# Shaping a minibinder for a DUF5615 PIN-like protein

The target is a PIN-like protein of the DUF5615 family. Its binding site spans a helical stretch (V57, A58, A61, R62, H64, R65), a loop (S81, P82, A83, R84), and strand residues C115 and W117.

Target sequence: MKILLDEMLDASIAEQLCRRGYDAMATQGNAQLQGKQDRELLRGARKLGRLIVTDNVADFARLHRQCLAEGEDHAGIILVSPARYPRSKRTIGIWVEGLTGLLQYHAEASLENTCTWLS

Starting minibinder, 90 residues: MVRQLIKESYEKALAIVEKYKGKYSAKDHAEAFDELLDLANDFKNDTEEMEANGEKFSDEVYMEVVDAQEFLYALVDSAMNGRPIEDVLQ

Computed backbone of the complex, before any changes:
Amino acid sequence: MKILLDEMLDASIAEQLCRRGYDAMATQGNAQLQGKQDRELLRGARKLGRLIVTDNVADFARLHRQCLAEGEDHAGIILVSPARYPRSKRTIGIWVEGLTGLLQYHAEASLENTCTWLS
Amino acid sequence: MVRQLIKESYEKALAIVEKYKGKYSAKDHAEAFDELLDLANDFKNDTEEMEANGEKFSDEVYMEVVDAQEFLYALVDSAMNGRPIEDVLQ
């Protein structure tokens, strides 16, 4: 399973996941991916075979519903509650642990065209 | 102040649940999803604005904010996946 972190998420999360042997990529600091609108990022993630991880719940939940209605495939969306996973330098470890657990739980599953919460 | 927002958000959520109780068509789920997502997003933005304006939440109050946000997202998730949203009230 491969993931792509949304632009607002700290690239250190992806770096630490990679050190643990997971295939994680960050949009932050990536000139080919930064500055894209949400739909374009989702399409780019699909071309890379990556699920998007995002705490922009409203926009990506709507985008998921739009894709279903229009018959447009995506590689999967992981929604993250900002109340449970704050963005700060102090919380990078919480993000890494949560995403490690998710990647282990879904190791043999297909999450294509799904919208799943990080628990 | 934030406790009043929490109370009002629970009241709005329960009104939406009552509006769509027993209505399970694809159109009903789509409408409930839109209303619940807007409510959940409004709650998130309002609590973030209160903190940005200097309001400090005790640990107890902060846990109430988290609980309310998680409740709203559970309703959104149920509507998004076509499950009866009133079952979240269990």
């Amino acid at each position: 399973m491969k993931i792509l972190l949304d632009e607002m998420l700290d690239a250190s999360i992806a770096e630490q996941l990679c050190r643990r042997g997971y295939d994680a990529m960050a949009t932050q600091g990536n000139a080919q991916l930064q500055g894209k609108q949400d739909r374009e990022l989702l399409r780019g993630a699909r071309k890379l075979g990556r699920l998007i991880v995002t705490d922009n719940v409203a926009d990506f939940a709507r985008l998921h519903r739009q894709c279903l209605a229009e018959g447009e495939d995506h590689a999967g969306i992981i929604l993250v509650s900002p109340a449970r996973y704050p963005r700060s330098k102090r919380t990078i470890g919480i993000w890494v642990e949560g995403l490690t657990g998710l990647l282990q739980y879904h190791a043999e599953a297909s999450l294509e065209n799904t919208c799943t919460w990080l628990s | 102040m934030v406790r009043q927002l929490i109370k009002e958000s629970y009241e709005k959520a329960l009104a939406i649940v009552e509006k769509y109780k027993g209505k399970y068509s694809a159109k009903d789920h789509a409408e409930a999803f839109d209303e619940l997502l807007d409510l959940a997003n409004d709650f998130k933005n309002d609590t973030e604005e209160m903190e940005a304006n200097g309001e400090k939440f005790s640990d107890e109050v902060y846990m109430e904010v988290v609980d309310a946000q998680e409740f709203l997202y559970a309703l959104v998730d149920s509507a998004m996946n076509g499950r009866p949203i009133e079952d979240v009230l269990q």

The binder meets the site with its second and third helices. All structures and outcomes here are computed, not measured. Each design mutates the best one so far, the reference, and is compared with it.

## Along the contact helices

What does A30→E/E70→H/Y73→L do? Predicted affinity falls steeply, and no reliable binding pose emerges. In the reference, binder A30 grazes target R65, E70 hydrogen-bonds to S81, and Y73 lies against V57, S81, P82 and W117. Leucine may cover that patch poorly, though the other mutations could share the blame.

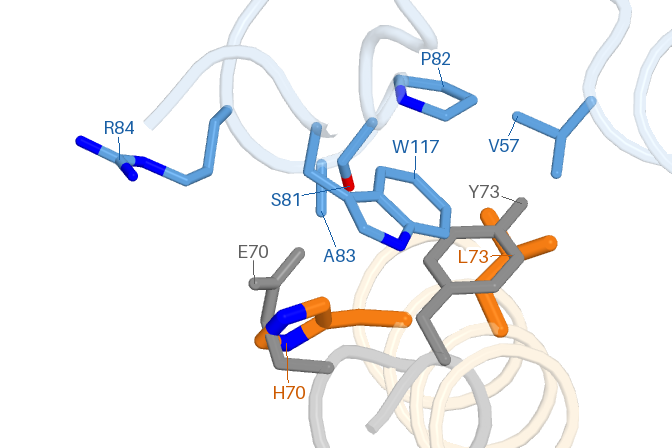
Y73→L and E70→H near target V57, S81, P82, R84 and W117, with old side chains gray, new ones orange and target residues blue. These views use one predicted model apiece and draw its polar contacts as dashes; only those that persist from model to model count as bonds in the text.

How does L37→F/D38→E/Y73→F fare? It ranks far worse, again without a dependable pose. Binder L37 originally nestles against target A58, A61 and R62, and D38 forms a salt bridge to R62. The substitutions look conservative, but extra bulk, a longer acid or the missing tyrosine hydroxyl could each upset the fit.

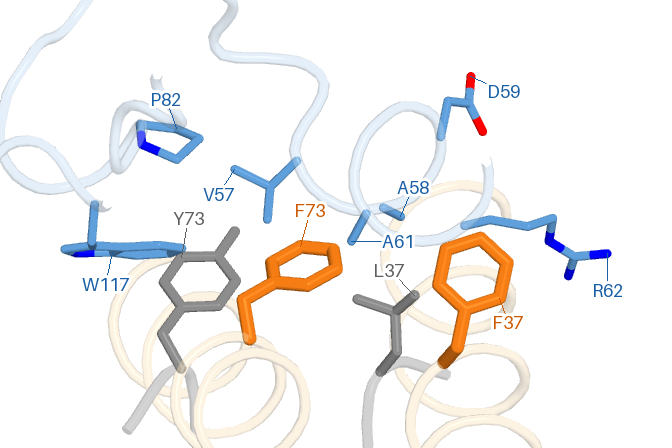
Y73→F and L37→F near target V57, A58, R62, P82 and W117.

What about A30→S/F33→L/L37→I? It comes out far behind in the prediction. Binder F33 spans target A61, R62 and R65, whereas leucine reaches only R65. I37 also loses A61, and binder Y62 gives up its hydrogen bond to target A83's backbone. Thinner packing on the target helix is a plausible cause.

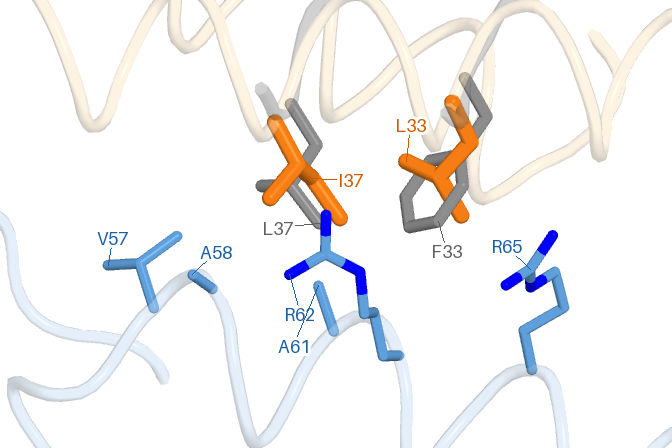
L37→I and F33→L beside target A58, A61, R62 and R65.

Where does Y10→R/N41→D land? It ranks better and becomes the reference. Binder position 10 makes no lasting target contact either way, and D41 rests on target A58 as asparagine did. An acid might suit the nearby target R62, but the contacts show no gain, and E70 even lets go of S81 and R84.

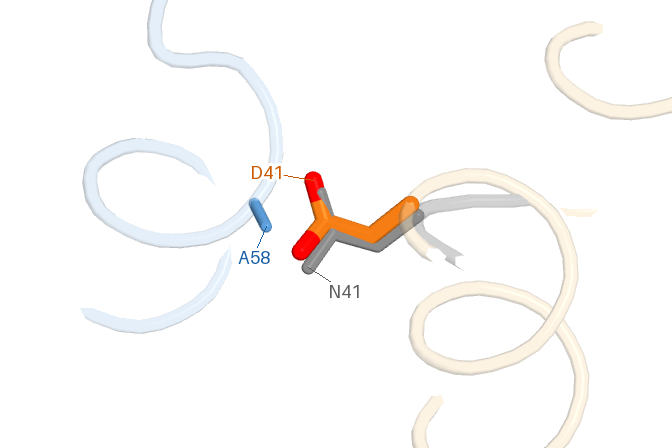
N41→D next to target A58.

## Around target R65 and W117

What follows from D34→T/D77→V? The pair is predicted to be strongly deleterious. Binder D34 loses its salt bridge to target R65, and V77 touches W117 without aspartate's hydrogen bond. Binder D41 shifts from A58 to a salt bridge with R62, which apparently cannot make up for the losses.

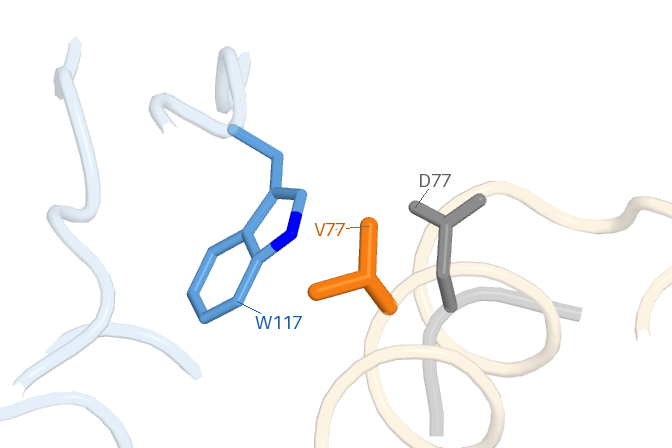
D77→V beside target W117.

How does V66→A/D77→Y/M80→L compare? It is far inferior by the score. Binder A66 scarcely reaches target A83, where valine packed. Y77 leans on T116 and W117 but lacks the hydrogen bond, while L80 keeps H64 and C115 and adds R65. The lost bond and smaller residue 66 may outweigh the added contacts.

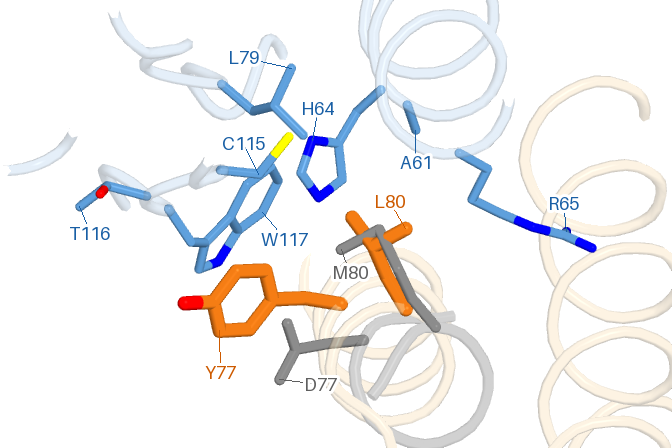
M80→L and D77→Y near target H64, R65, C115, T116 and W117.

And F33→L/D77→E? Predicted affinity falls sharply. Binder L33 again touches only target R65, and E77 lies against W117 without hydrogen-bonding to it. Glutamate keeps the charge, so aspartate's shorter reach may be what matters, though the loss of F33 clouds that reading.

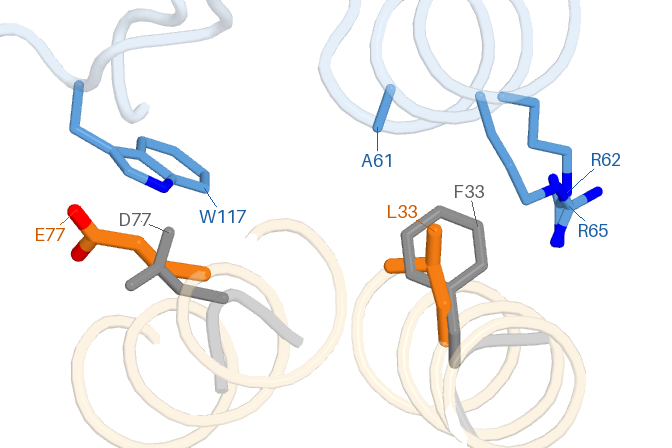
F33→L and D77→E with target A61, R62, R65 and W117.

## Target A58 and the neighboring loop

What happens with L37→I/Y62→H? It comes out ahead in the prediction and is the new reference. Binder I37 contacts only target A58, H62 preserves the hydrogen bond to A83's backbone, and D77 regains packing on W117. The contacts do not clearly explain the gain, but isoleucine's success here points to F33→L as the likelier problem in A30→S/F33→L/L37→I.

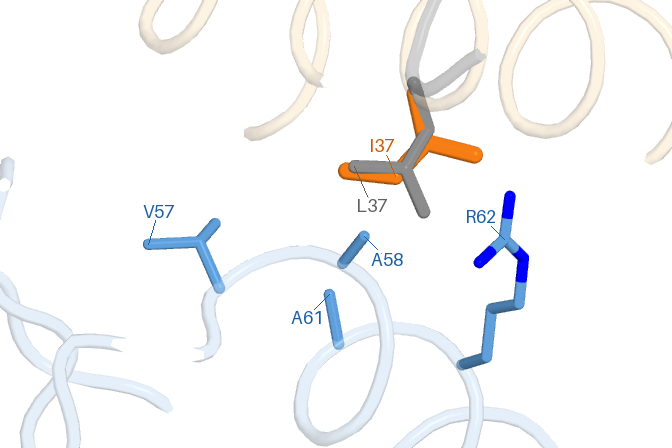
L37→I facing target A58, A61 and R62.

What comes of E48→Q/E51→L/Q90→N? Predicted affinity rises, and all three mutations carry forward. Binder Q48 brushes target P82 as glutamate did, positions 51 and 90 have no sustained target contact, and H62 loses its bond to A83. Any benefit is probably indirect, perhaps from removing negative charge.

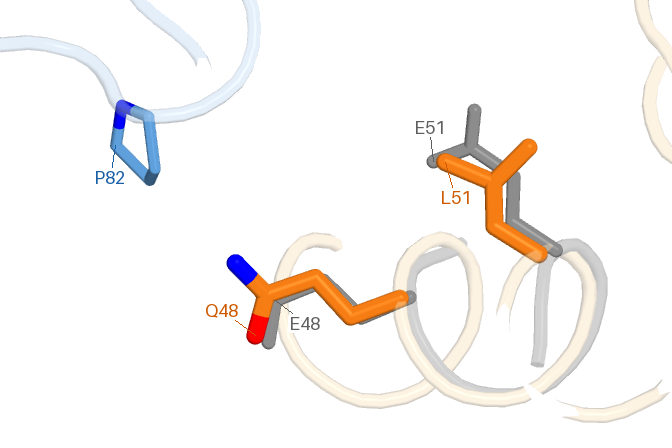
E48→Q and E51→L, with target P82.

How does I37→R/Q69→L turn out? It ranks much worse, and the pose becomes uncertain. In the reference, binder I37 sits on target A58 and Q69 on A83. Arginine would bring a long, positive side chain close to target R62, a likely mismatch, although L69 may contribute too.

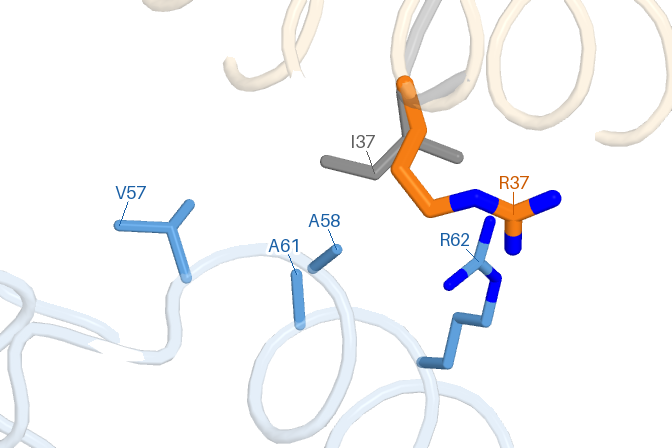
I37→R, overlaid on the earlier design's pose, near target A58, A61 and R62.

Where does D41→M/V66→M leave the binder? It is far behind in the prediction, with no trustworthy pose. Binder D41 had contacted target A58, and V66 both A83 and R84. Methionine is longer than either and could crowd these contacts, besides removing an acid near R62.

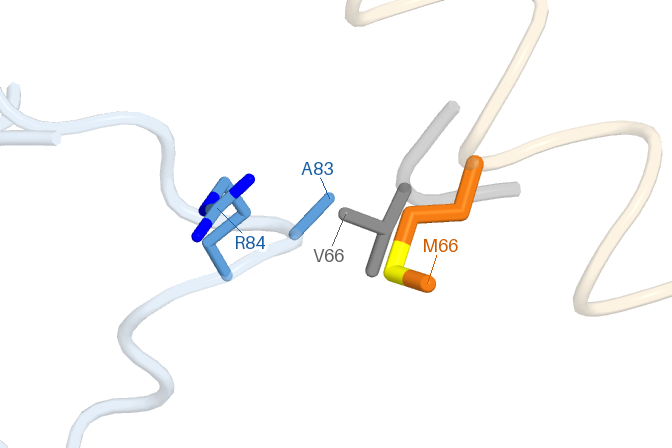
V66→M beside target A83 and R84.

## The arginines and their surroundings

What is the effect of F33→Y/E70→Q? Predicted affinity falls heavily, and the binder cannot be placed reliably. Binder E70 forms a salt bridge to target R84 in this reference, which neutral glutamine cannot do. Tyrosine would also add a hydroxyl where F33 fits against A61, R62 and R65. Either could be costly.

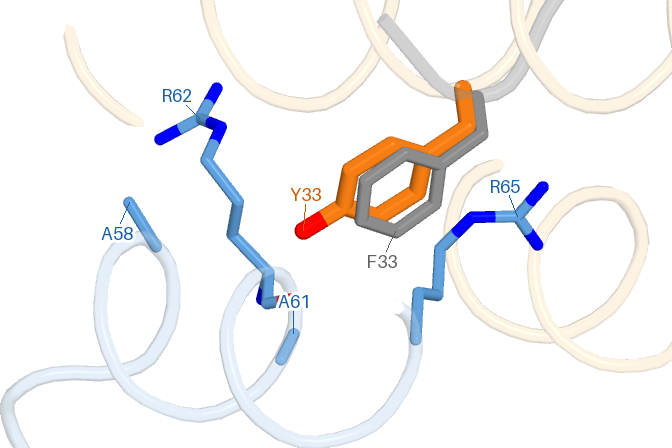
F33→Y among target A58, A61, R62 and R65.

How about A30→E/Q48→M/V66→M? It is inferior by the score. Binder E30 only skims target R65, M48 trades a faint contact with P82 for one with R87, and M66 still touches A83 and R84. These contacts leave the decline unexplained. Because the pose survives M66, D41→M looks the more disruptive half of D41→M/V66→M.

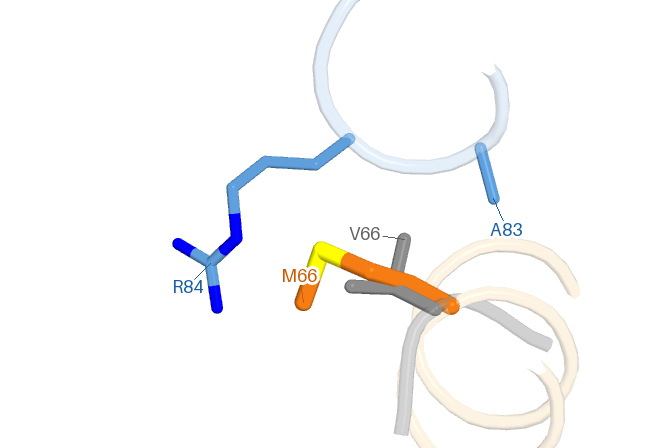
V66→M against target A83 and R84.

What does I37→V/K44→H/V65→W bring? It ranks worse. Binder V37 stays on target A58 and H44 on P82, while W65 presses on A83, which valine hardly reached. Neighboring binder V66 loses R84, so the bulky tryptophan may disturb the fit along the loop.

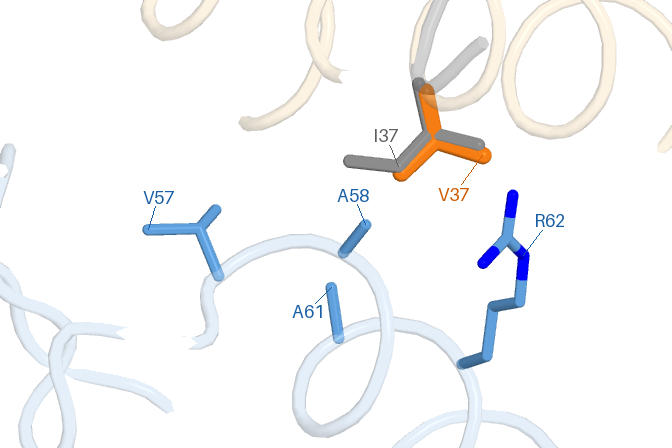
I37→V near target V57, A58, A61 and R62.

How is I37→K/D38→A scored? It is predicted to be strongly deleterious, and no convincing pose remains. Alanine removes binder D38's salt bridge to target R62, while lysine replaces the hydrophobic contact on A58 with a positive side chain. Together they probably turn local attraction into repulsion.

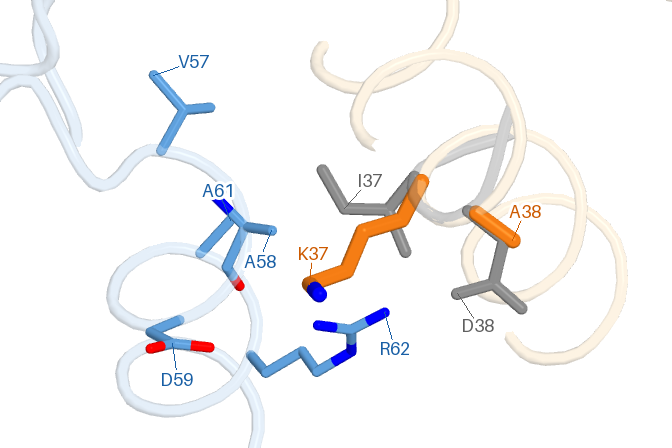
I37→K and D38→A, overlaid on the earlier design's pose, near target A58, D59 and R62.

What results from V66→Y/E70→I/Y73→M? It ranks far worse and lacks a credible pose. Binder Y66 adds bulk at target A83 and R84, I70 cannot form a salt bridge to R84, and M73 removes the ring spanning the loop and W117. Their separate effects cannot be told apart.

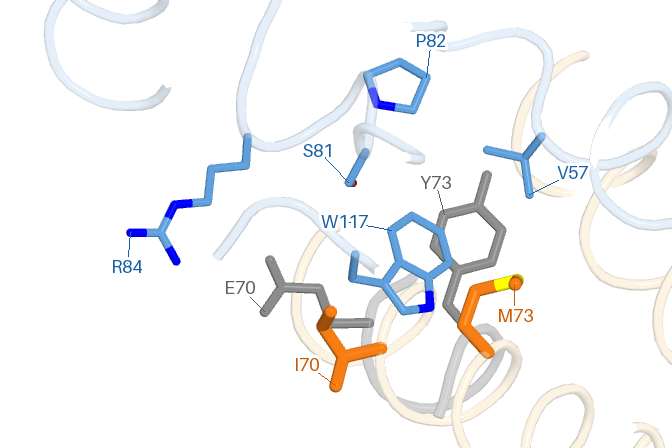
Y73→M and E70→I near target V57, S81, P82, R84 and W117.

## What the target wants

The best design carries Y10→R/L37→I/N41→D/E48→Q/E51→L/Y62→H/Q90→N. It ranks far better than the start, and its interface is confidently predicted.

Final sequence: MVRQLIKESREKALAIVEKYKGKYSAKDHAEAFDELIDLADDFKNDTQEMLANGEKFSDEVHMEVVDAQEFLYALVDSAMNGRPIEDVLN

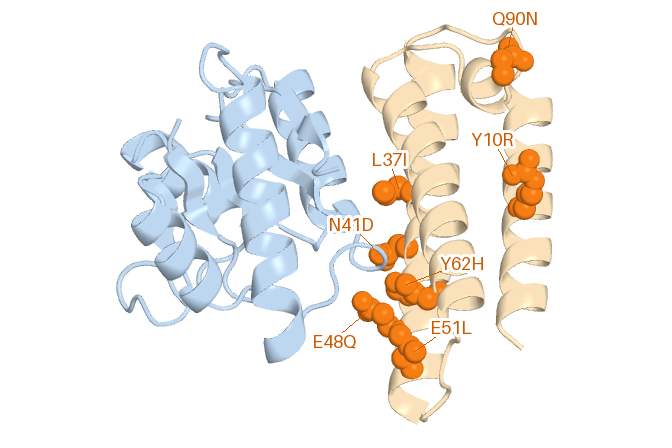
The final complex, with the target pale blue, the binder pale orange and side chains that differ from the start as orange spheres.

Since mutations always come in groups, the preferences at single positions are inferences. On the binder's second helix, the predictions favor phenylalanine at 33 against target A61, R62 and R65, and a medium aliphatic residue such as isoleucine at 37 against A58. They also favor aspartates at 34, 38 and 41 near the arginines, with D38 bridging to R62, and K44 resting on P82.

On the binder's third helix, they favor compact V66 and Q69 against target A83, glutamate at 70 for R84, and tyrosine at 73 across V57, S81, P82 and W117. Aspartate at 77 supplies the hydrogen bond to W117, and M80 covers H64, R65 and C115.

The predictions argue against positive charge at binder position 37, removing the acids that face the target's arginines, and extra bulk at 65 or 66. Even close substitutes for F33, Y73 and D77 appear only in designs that rank far worse, so those residues are best kept while exploring the edges of the interface.